Side-chain replacements in a nanobody modelled against PatD

The site on the heterocyst frequency control protein PatD from Cyanophyceae posed a mixed chemical problem. Its largely helical surface combined small side chains with nonpolar patches, charged groups and a proline-bearing loop, so a binder had to cover shallow relief while accommodating polar neighbours. All structures here were modelled, and each statement about binding was a prediction drawn from a computed interface rather than a measurement.

Target sequence: MSIDAFRQSYAALHQQLEQFQAIAVQDDPQWMRTSFARIQQDFQQIVQQFDAIDLPHPIPACQTEISKQLRLLGMDVMYLQAARLSTTADNRRSQLLDRVEMLKGFCETVLSAISAEPT

Starting nanobody (120 residues): QVKLQQSGGGLVQPGGSLRLSCAASESISSRNNLGWYRQAPGNQRELVATIMFPGFIIYADSVKGRFTISRDNAKNTVYLQMNNLEPGDTAVYYCNLARVNSGLDVTHYWGQGTQVTVSS

Co-folded model of the target and the binder:
């Protein structure tokens, strides 16, 4: 697998996170669950498919943190769907959206680390 | 468009210290990667140190324990403190800022370069 394919995979993951963010603003629970499941699957594929590539040192640490934040995002989705009061739902949605921004930031860090390497 | 203005550097004896500075013309986001690279004559440019979101710091093995990268957000400035300098540290040092654009292209901004010479 090439470093260009690795870059493209992270760009796609970033785009999926943007799409998930838009779905979360619209408050569509079924679309949120489906979009989250796809994000989880695609991230696992990145880790498995590119295991043999010699990645710059910060990227494995970023991937460990992305894995942790995706588990927490799954909990955010569950807590938002369990909310019965509009004020509780609003607070949980805000926390969920903050975590999505953090995940997009990790993807950007990976993309920047890849592009800084000599060719 | 970000401009990076470097300062510091010069001639120093082995075992000496220098501090390099790099001031950005715009606010530096926590989501930007910041780094120092160096290039000696006849060599490829190599990473020296980088600060990455959300606070990861990576050093080249050859400089660990001797160099420290840091940032001052109020001054939009990144620093490289270089201690216990060796002749092998002689190079032109460049600061770098990486920004991810819409469409997810990465733009690199480079400082003008600062000569560091370590000579007895």
């Amino acid at each position: 697998m090439s470093i260009d394919a690795f870059r493209q995979s992270y760009a796609a993951l970033h785009q999926q996170l943007e799409q998930f963010q838009a779905i979360a603003v619209q408050d569509d629970p079924q679309w949120m669950r489906t979009s989250f499941a796809r994000i989880q699957q695609d991230f696992q594929q990145i880790v498995q498919q590119f295991d043999a590539i010699d990645l710059p040192h910060p990227i494995p640490a970023c991937q460990t943190e992305i894995s942790k934040q995706l588990r927490l995002l799954g909990m955010d989705v569950m807590y938002l769907q369990a909310a019965r009061l509009s004020t509780t739902a609003d607070n949980r949605r805000s926390q969920l959206l903050d975590r999505v921004e953090m995940l997009k930031g990790f993807c950007e860090t990976v993309l920047s680390a890849i592009s800084a390497e000599p060719t | 468009q970000v401009k990076l203005q470097q300062s510091g550097g010069g001639l120093v004896q082995p075992g000496g210290s220098l501090r390099l500075s790099c001031a950005a013309s715009e606010s530096i986001s926590s989501r930007n990667n910041l780094g120092w690279y160096r290039q000696a004559p006849g060599n490829q440019r190599e990473l020296v140190a980088t600060i990455m979101f959300p606070g990861f710091i990576i050093y080249a093995d050859s400089v660990k324990g001797r160099f420290t990268i840091s940032r001052d957000n109020a001054k939009n400035t990144v620093y490289l403190q270089m201690n216990n300098l060796e002749p092998g540290d002689t190079a032109v040092y460049y600061c770098n800022l990486a920004r991810v654009n819409s469409g997810l292209d990465v733009t690199h901004y480079w400082g003008q370069g600062t000569q560091v010479t370590v000579s007895s």

Residues were numbered sequentially along each chain, not by an antibody scheme. In the starting model, R31 of the binder's CDR1 paired with target E101 and E108. CDR2 laid M52, F53, P54, F56 and I58 across the target's H57–P58 loop and nearby helices, while CDR3 reached target A11 and H14 and the stretch from E108 to A116. Each round began from the running best, and all replacements were in the binder.

Round 1. V106S, in CDR3, amounted to a downgrade in predicted binding. The valine had rested against target L111, S112 and S115, whereas the serine variant could not be placed reliably on the target. Exchanging a branched hydrocarbon for a small hydroxyl group plausibly removed nonpolar cover that this design needed. The starting design remained the running best.

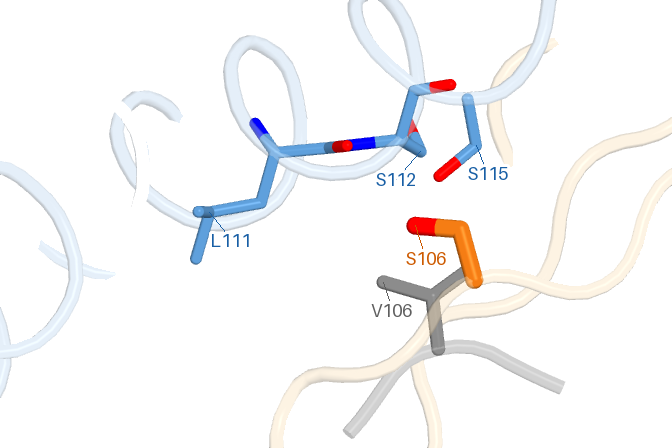
V106S beside target L111, S112 and S115, with the old side chain in gray, the new one in orange and target residues in blue. Here and below, any dashes link polar atoms that lie close in one sampled model; a bond that most other predictions lack is treated as absent in the text.

Round 2. R31Y in CDR1 with F53D in CDR2 was predicted to bind far more weakly than the running best. R31 had formed salt bridges with target E101 and E108, and F53 had lain over target M102 and G105. The variant yielded no dependable model of the complex. Tyrosine could not supply the positive charge, and aspartate would have brought a negative one to a nonpolar patch, so either might have been responsible. Neither was kept.

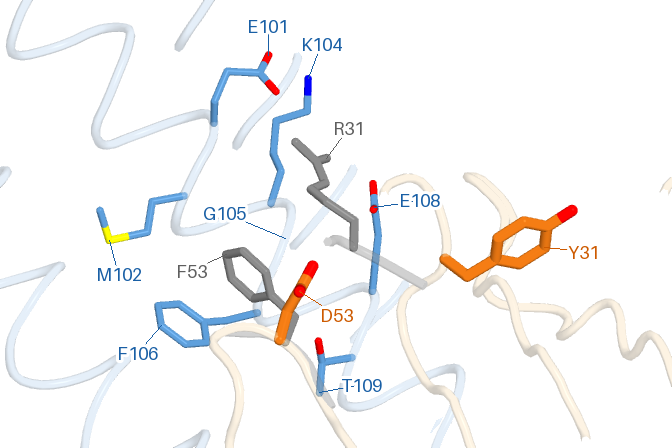
R31Y and F53D laid onto the earlier design's pose, near target E101, M102, G105 and E108.

Round 3. Once N33L in CDR1 and A98M in CDR3 were made, the modelled interaction was severely undermined. N33 had contacted target S112, which A98 only grazed, and the variant's position on the target was uncertain. Two larger nonpolar side chains may have crowded this small polar residue, although their effects were not separated. The pair was dropped.

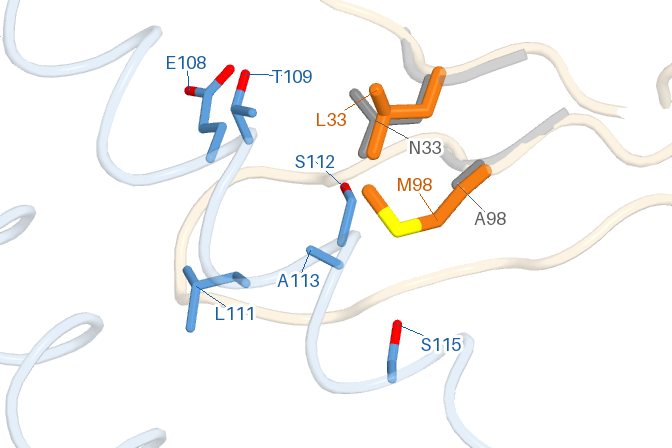
N33L and A98M laid onto the earlier design's pose, around target T109, S112 and A113.

Round 4. With P54L and I58L, both in CDR2, predicted affinity stayed about level. L54 kept the proline's contact with target F106 and added M102, while L58 stayed against target P58 and traded H57 for A61. These exchanges among nonpolar residues apparently redistributed contact without a net gain, and the starting design was retained.

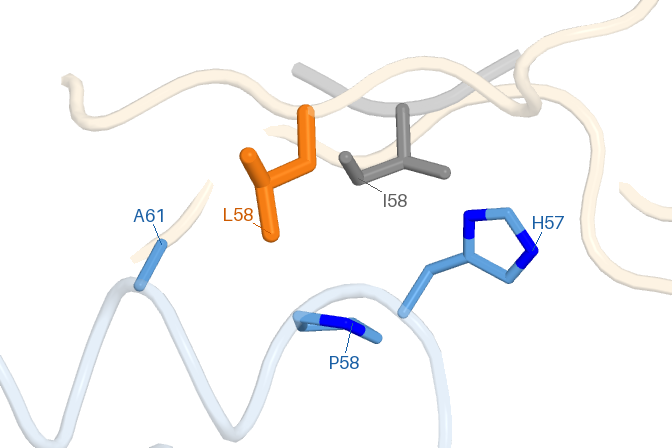
I58L with target H57, P58 and A61.

Round 5. The variant carrying M52Y and I58S, both in CDR2, was predicted to bind more tightly. Y52 preserved the methionine's contacts with target P58 and T109 and extended to A113, while the smaller S58 touched only target H57. Binder F53 gained a backbone hydrogen bond to target T109, although R31 came close to the like-charged target K104. A broad ring seemed suited to this stretch of small residues, but the round could not apportion credit. Both replacements entered the running best.

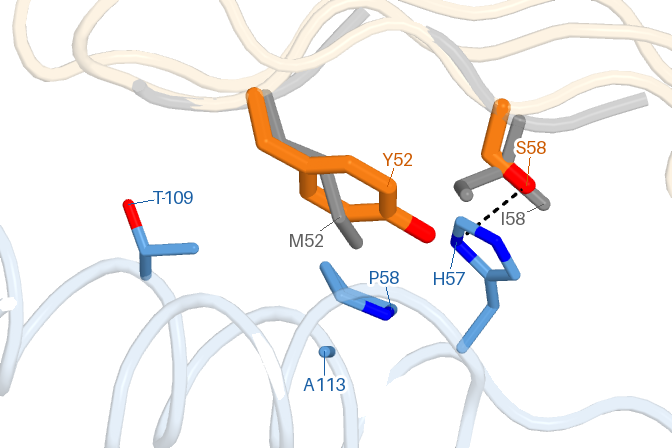
M52Y and I58S with target H57, P58, T109 and A113.

Round 6. A98H, in CDR3, was expected to strengthen the complex. Histidine settled against target S112, which alanine had hardly reached. Binder N33 gained a hydrogen bond to that serine, Y52 also contacted it, and F56 reached target P58. In exchange, binder V106 lost target L111 and S112, and H108 lost its hydrogen bond to target S115. The polar ring probably filled space beside the serine and favoured a closer fit around it. This variant became the running best.

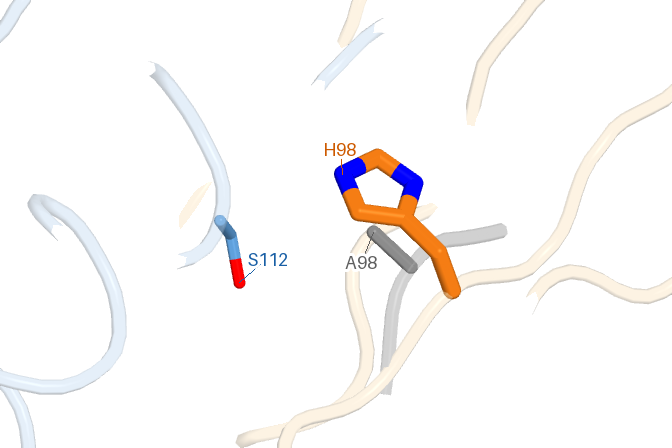
A98H beside target S112.

Round 7. Y52G in CDR2 with L104T in CDR3 represented a large downgrade in predicted binding. Y52 had spanned target P58, T109, S112 and A113, and L104 had met target A11, H14 and Q15. No trustworthy bound arrangement emerged for the variant. Removing the entire ring probably left a gap in the interface, although the threonine's share was unknown. Both were discarded.

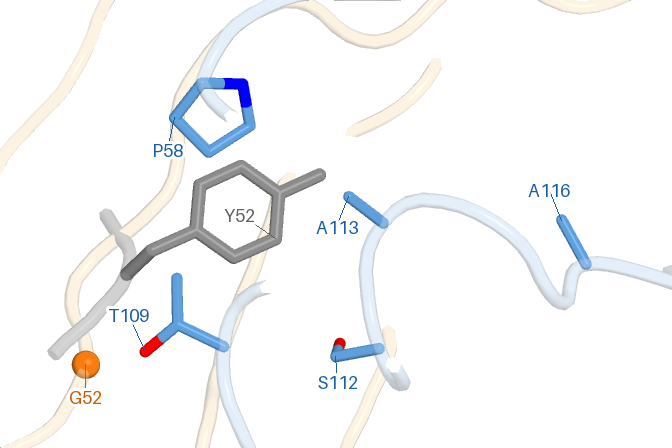
Y52G with target P58, T109, S112, A113 and A116.

Round 8. Against the running best, the reversion Y52M was far weaker in predicted binding. Methionine still reached target P58, T109 and A113 but missed S112. This single replacement showed how much the design now depended on the tyrosine, perhaps because a flexible chain could not match the broad, rigid face of a ring. Y52 was retained.

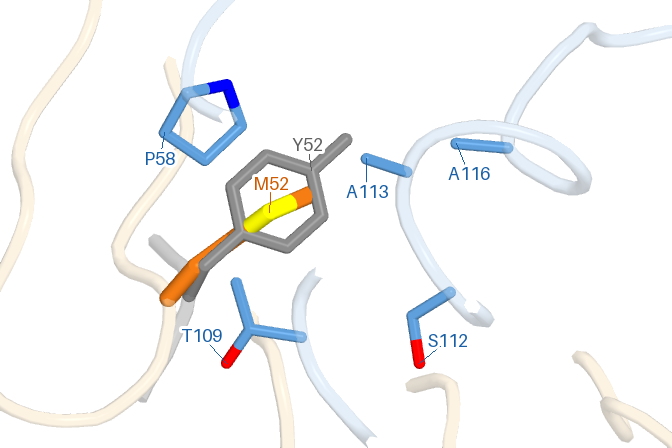
Y52M with target P58, T109, S112, A113 and A116.

Round 9. After I57T was made in CDR2, the predicted interaction was weakened. Isoleucine had only brushed target H57, whereas the threonine formed a backbone hydrogen bond with it. Binder H98 also gained a hydrogen bond to target S112, and L104 reached target L111. These added contacts did not explain the decline, and I57 was kept.

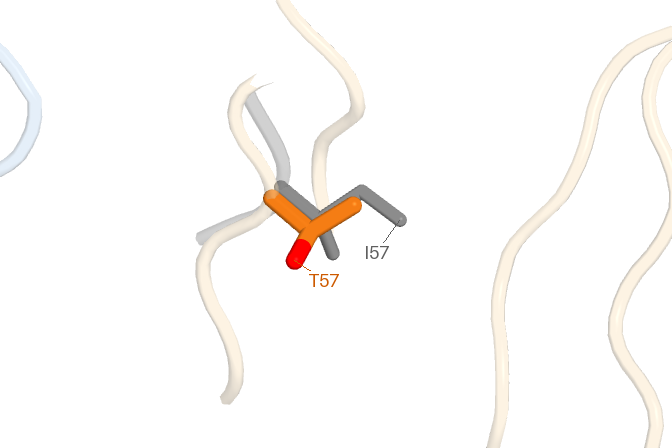
I57T, with no target residue near enough to be drawn.

Round 10. With Y52L in CDR2 and H98A in CDR3, predicted affinity fell sharply. Leucine contacted target P58 and T109 but not S112 or A113, and alanine scarcely reached S112. Binder N33 shifted its hydrogen bond from that serine to the backbone of target T109, while the bonds from binder Y37 to the target A116 backbone and from the F53 backbone to target T109 disappeared. Removing both rings appeared to dismantle the fit around the serine. The running best was unchanged.

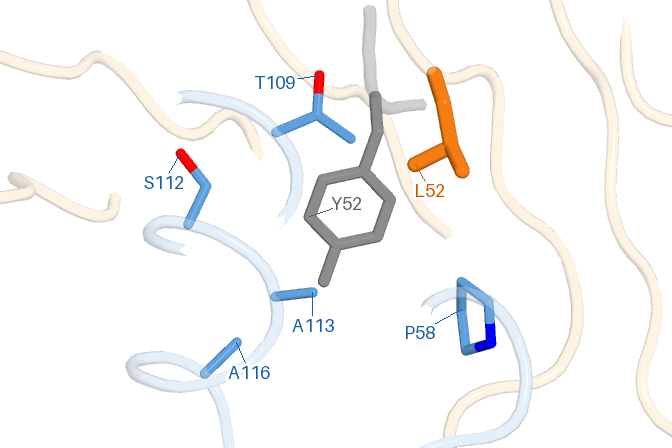
Y52L with target P58, T109, S112, A113 and A116.

Round 11. The variant with R31F in CDR1 and L104D in CDR3 was predicted to bind far more loosely. R31 had made salt bridges with target E101 and E108 and a hydrogen bond to the E101 backbone, but phenylalanine found no stable partner. D104 only skimmed target R7 and A11, in place of the leucine's contacts with A11, H14 and Q15. Lost charge pairing was a plausible cause, though it was not isolated. Neither replacement was adopted.

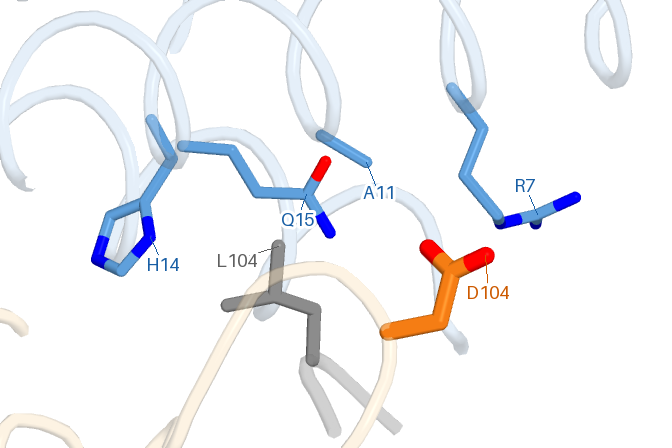
L104D with target R7, A11, H14 and Q15.

Round 12. R31K in CDR1 with F56L in CDR2 was expected to weaken the complex greatly. Lysine kept the salt bridge to target E101 but lost both the one to E108 and the backbone hydrogen bond. Of the phenylalanine's partners, target P58, A61, C62 and F106, leucine retained only P58, and binder F53 also lost F106. Both replacements preserved general character but seemingly lacked the span of the original guanidinium group and ring. The pair was rejected.

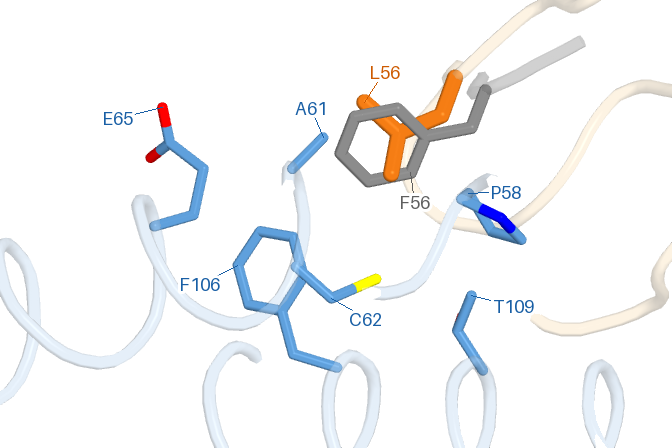
F56L with target P58, A61, C62 and F106.

Round 13. L104K, in CDR3, amounted to a neutral replacement for predicted binding. Lysine made only glancing contact with target A11 and L111, giving up the leucine's fit against A11, H14 and Q15, while binder H98 gained a hydrogen bond to target S112. The leucine therefore seemed dispensable, which pointed towards its partner replacements as the likelier causes in rounds 7 and 11. The running best stood.

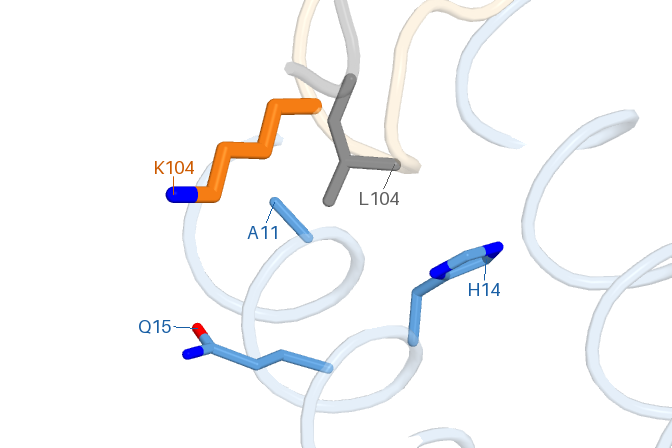
L104K with target A11, H14 and Q15.

Round 14. Relative to the running best, Y52I in CDR2 was predicted to be far weaker. The tyrosine had covered target P58, T109, S112 and A113, whereas the isoleucine variant could not be positioned with confidence. Together with the methionine result, this suggested that hydrophobicity alone could not substitute for the ring's shape and reach. Y52 stayed.

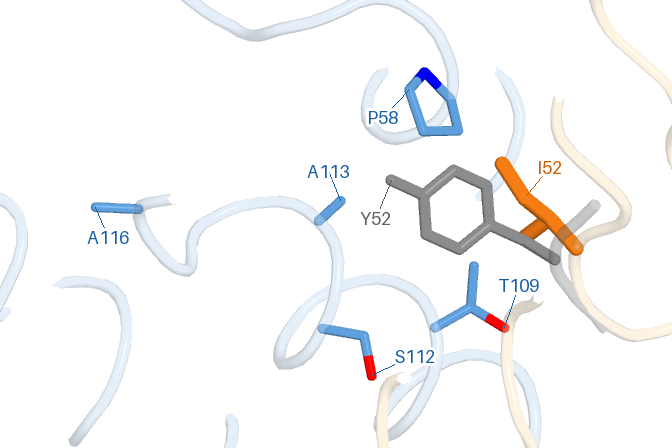
Y52I with target P58, T109, S112, A113 and A116.

Round 15. Once V106S and H108Y were made in CDR3, the predicted interaction was about the same as before. S106 lost the valine's contact with target S115, and Y108 lightly touched target S115 and E117, much as histidine had touched S115 and A116. V106S may have cost less than in round 1 because the valine had since lost target L111 and S112, although compensation by H108Y was also possible. Neither was carried forward.

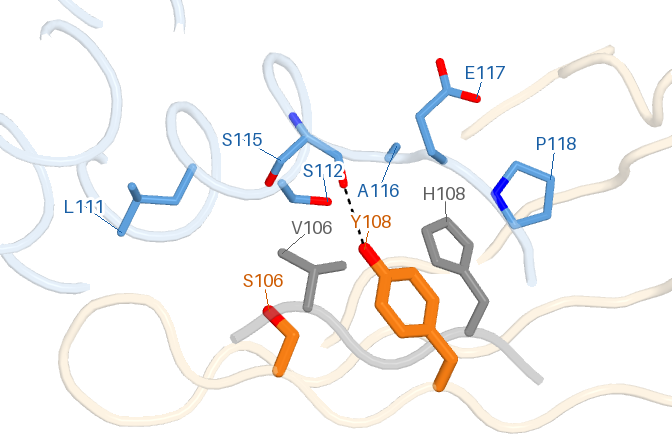
V106S and H108Y with target L111, S112, S115, A116 and E117.

Round 16. With F56Y in CDR2 and L104G in CDR3, predicted affinity rose. Y56 retained target P58, A61, C62 and F106 and added H57, while G104 made only faint contact with target A11, H14 and L111. Binder S102 gained a hydrogen bond to target E18, H98 reached target A116, and N33 sat more closely against target S112. The hydroxyl may have extended the ring's reach, and glycine may have let CDR3 resettle, but neither was tested alone. Both were kept.

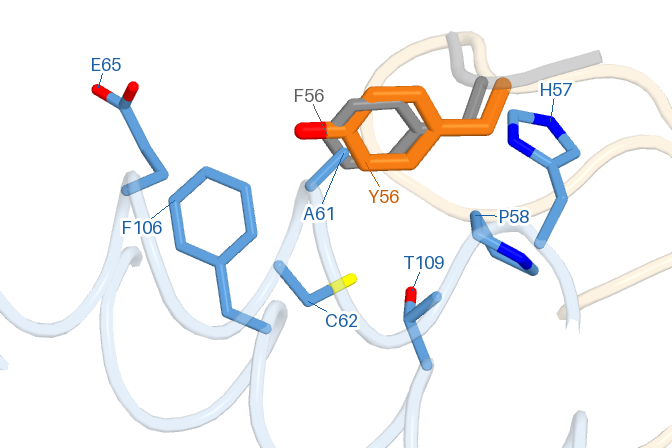
F56Y with target H57, P58, A61, C62 and F106.

This variant was the best overall, carrying M52Y, F56Y, I58S, A98H and L104G. Its interface was modelled with confidence, and its predicted binding was far better than that of the starting design.

Final nanobody: QVKLQQSGGGLVQPGGSLRLSCAASESISSRNNLGWYRQAPGNQRELVATIYFPGYISYADSVKGRFTISRDNAKNTVYLQMNNLEPGDTAVYYCNLHRVNSGGDVTHYWGQGTQVTVSS

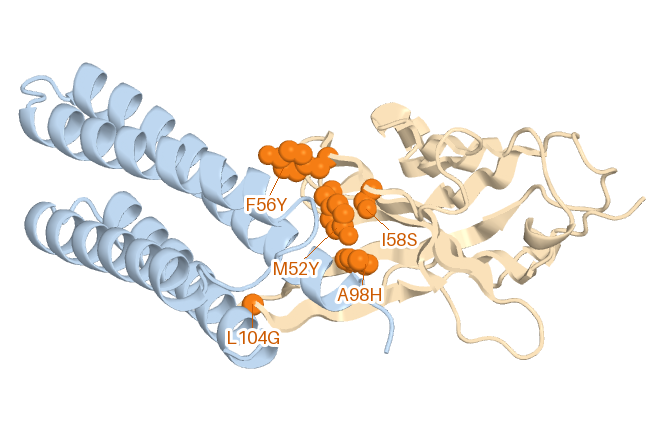
The whole final complex, with the target in pale blue, the binder in pale orange and side chains that differ from the start as orange spheres.

Taken together, the predictions favoured an aromatic CDR2 supported by polar contacts. The clearest preference was for tyrosine at binder position 52, across target P58, T109, S112 and A113, together with histidine at 98, beside N33 and against target S112. Evidence from paired replacements also favoured arginine at 31 for target E101 and E108, phenylalanine at 53 over target M102, G105 and F106, and an aromatic ring at 56 between the target's H57–P58 loop and F106. Binder positions 54, 58, 104 and 108 appeared more permissive, and the value of V106 seemed to depend on context. The predictions argued against aliphatic residues or glycine at 52 and threonine at 57 and, less conclusively, against replacing R31, putting an acid at 53 or leucine at 56, or introducing bulky nonpolar residues at both 33 and 98.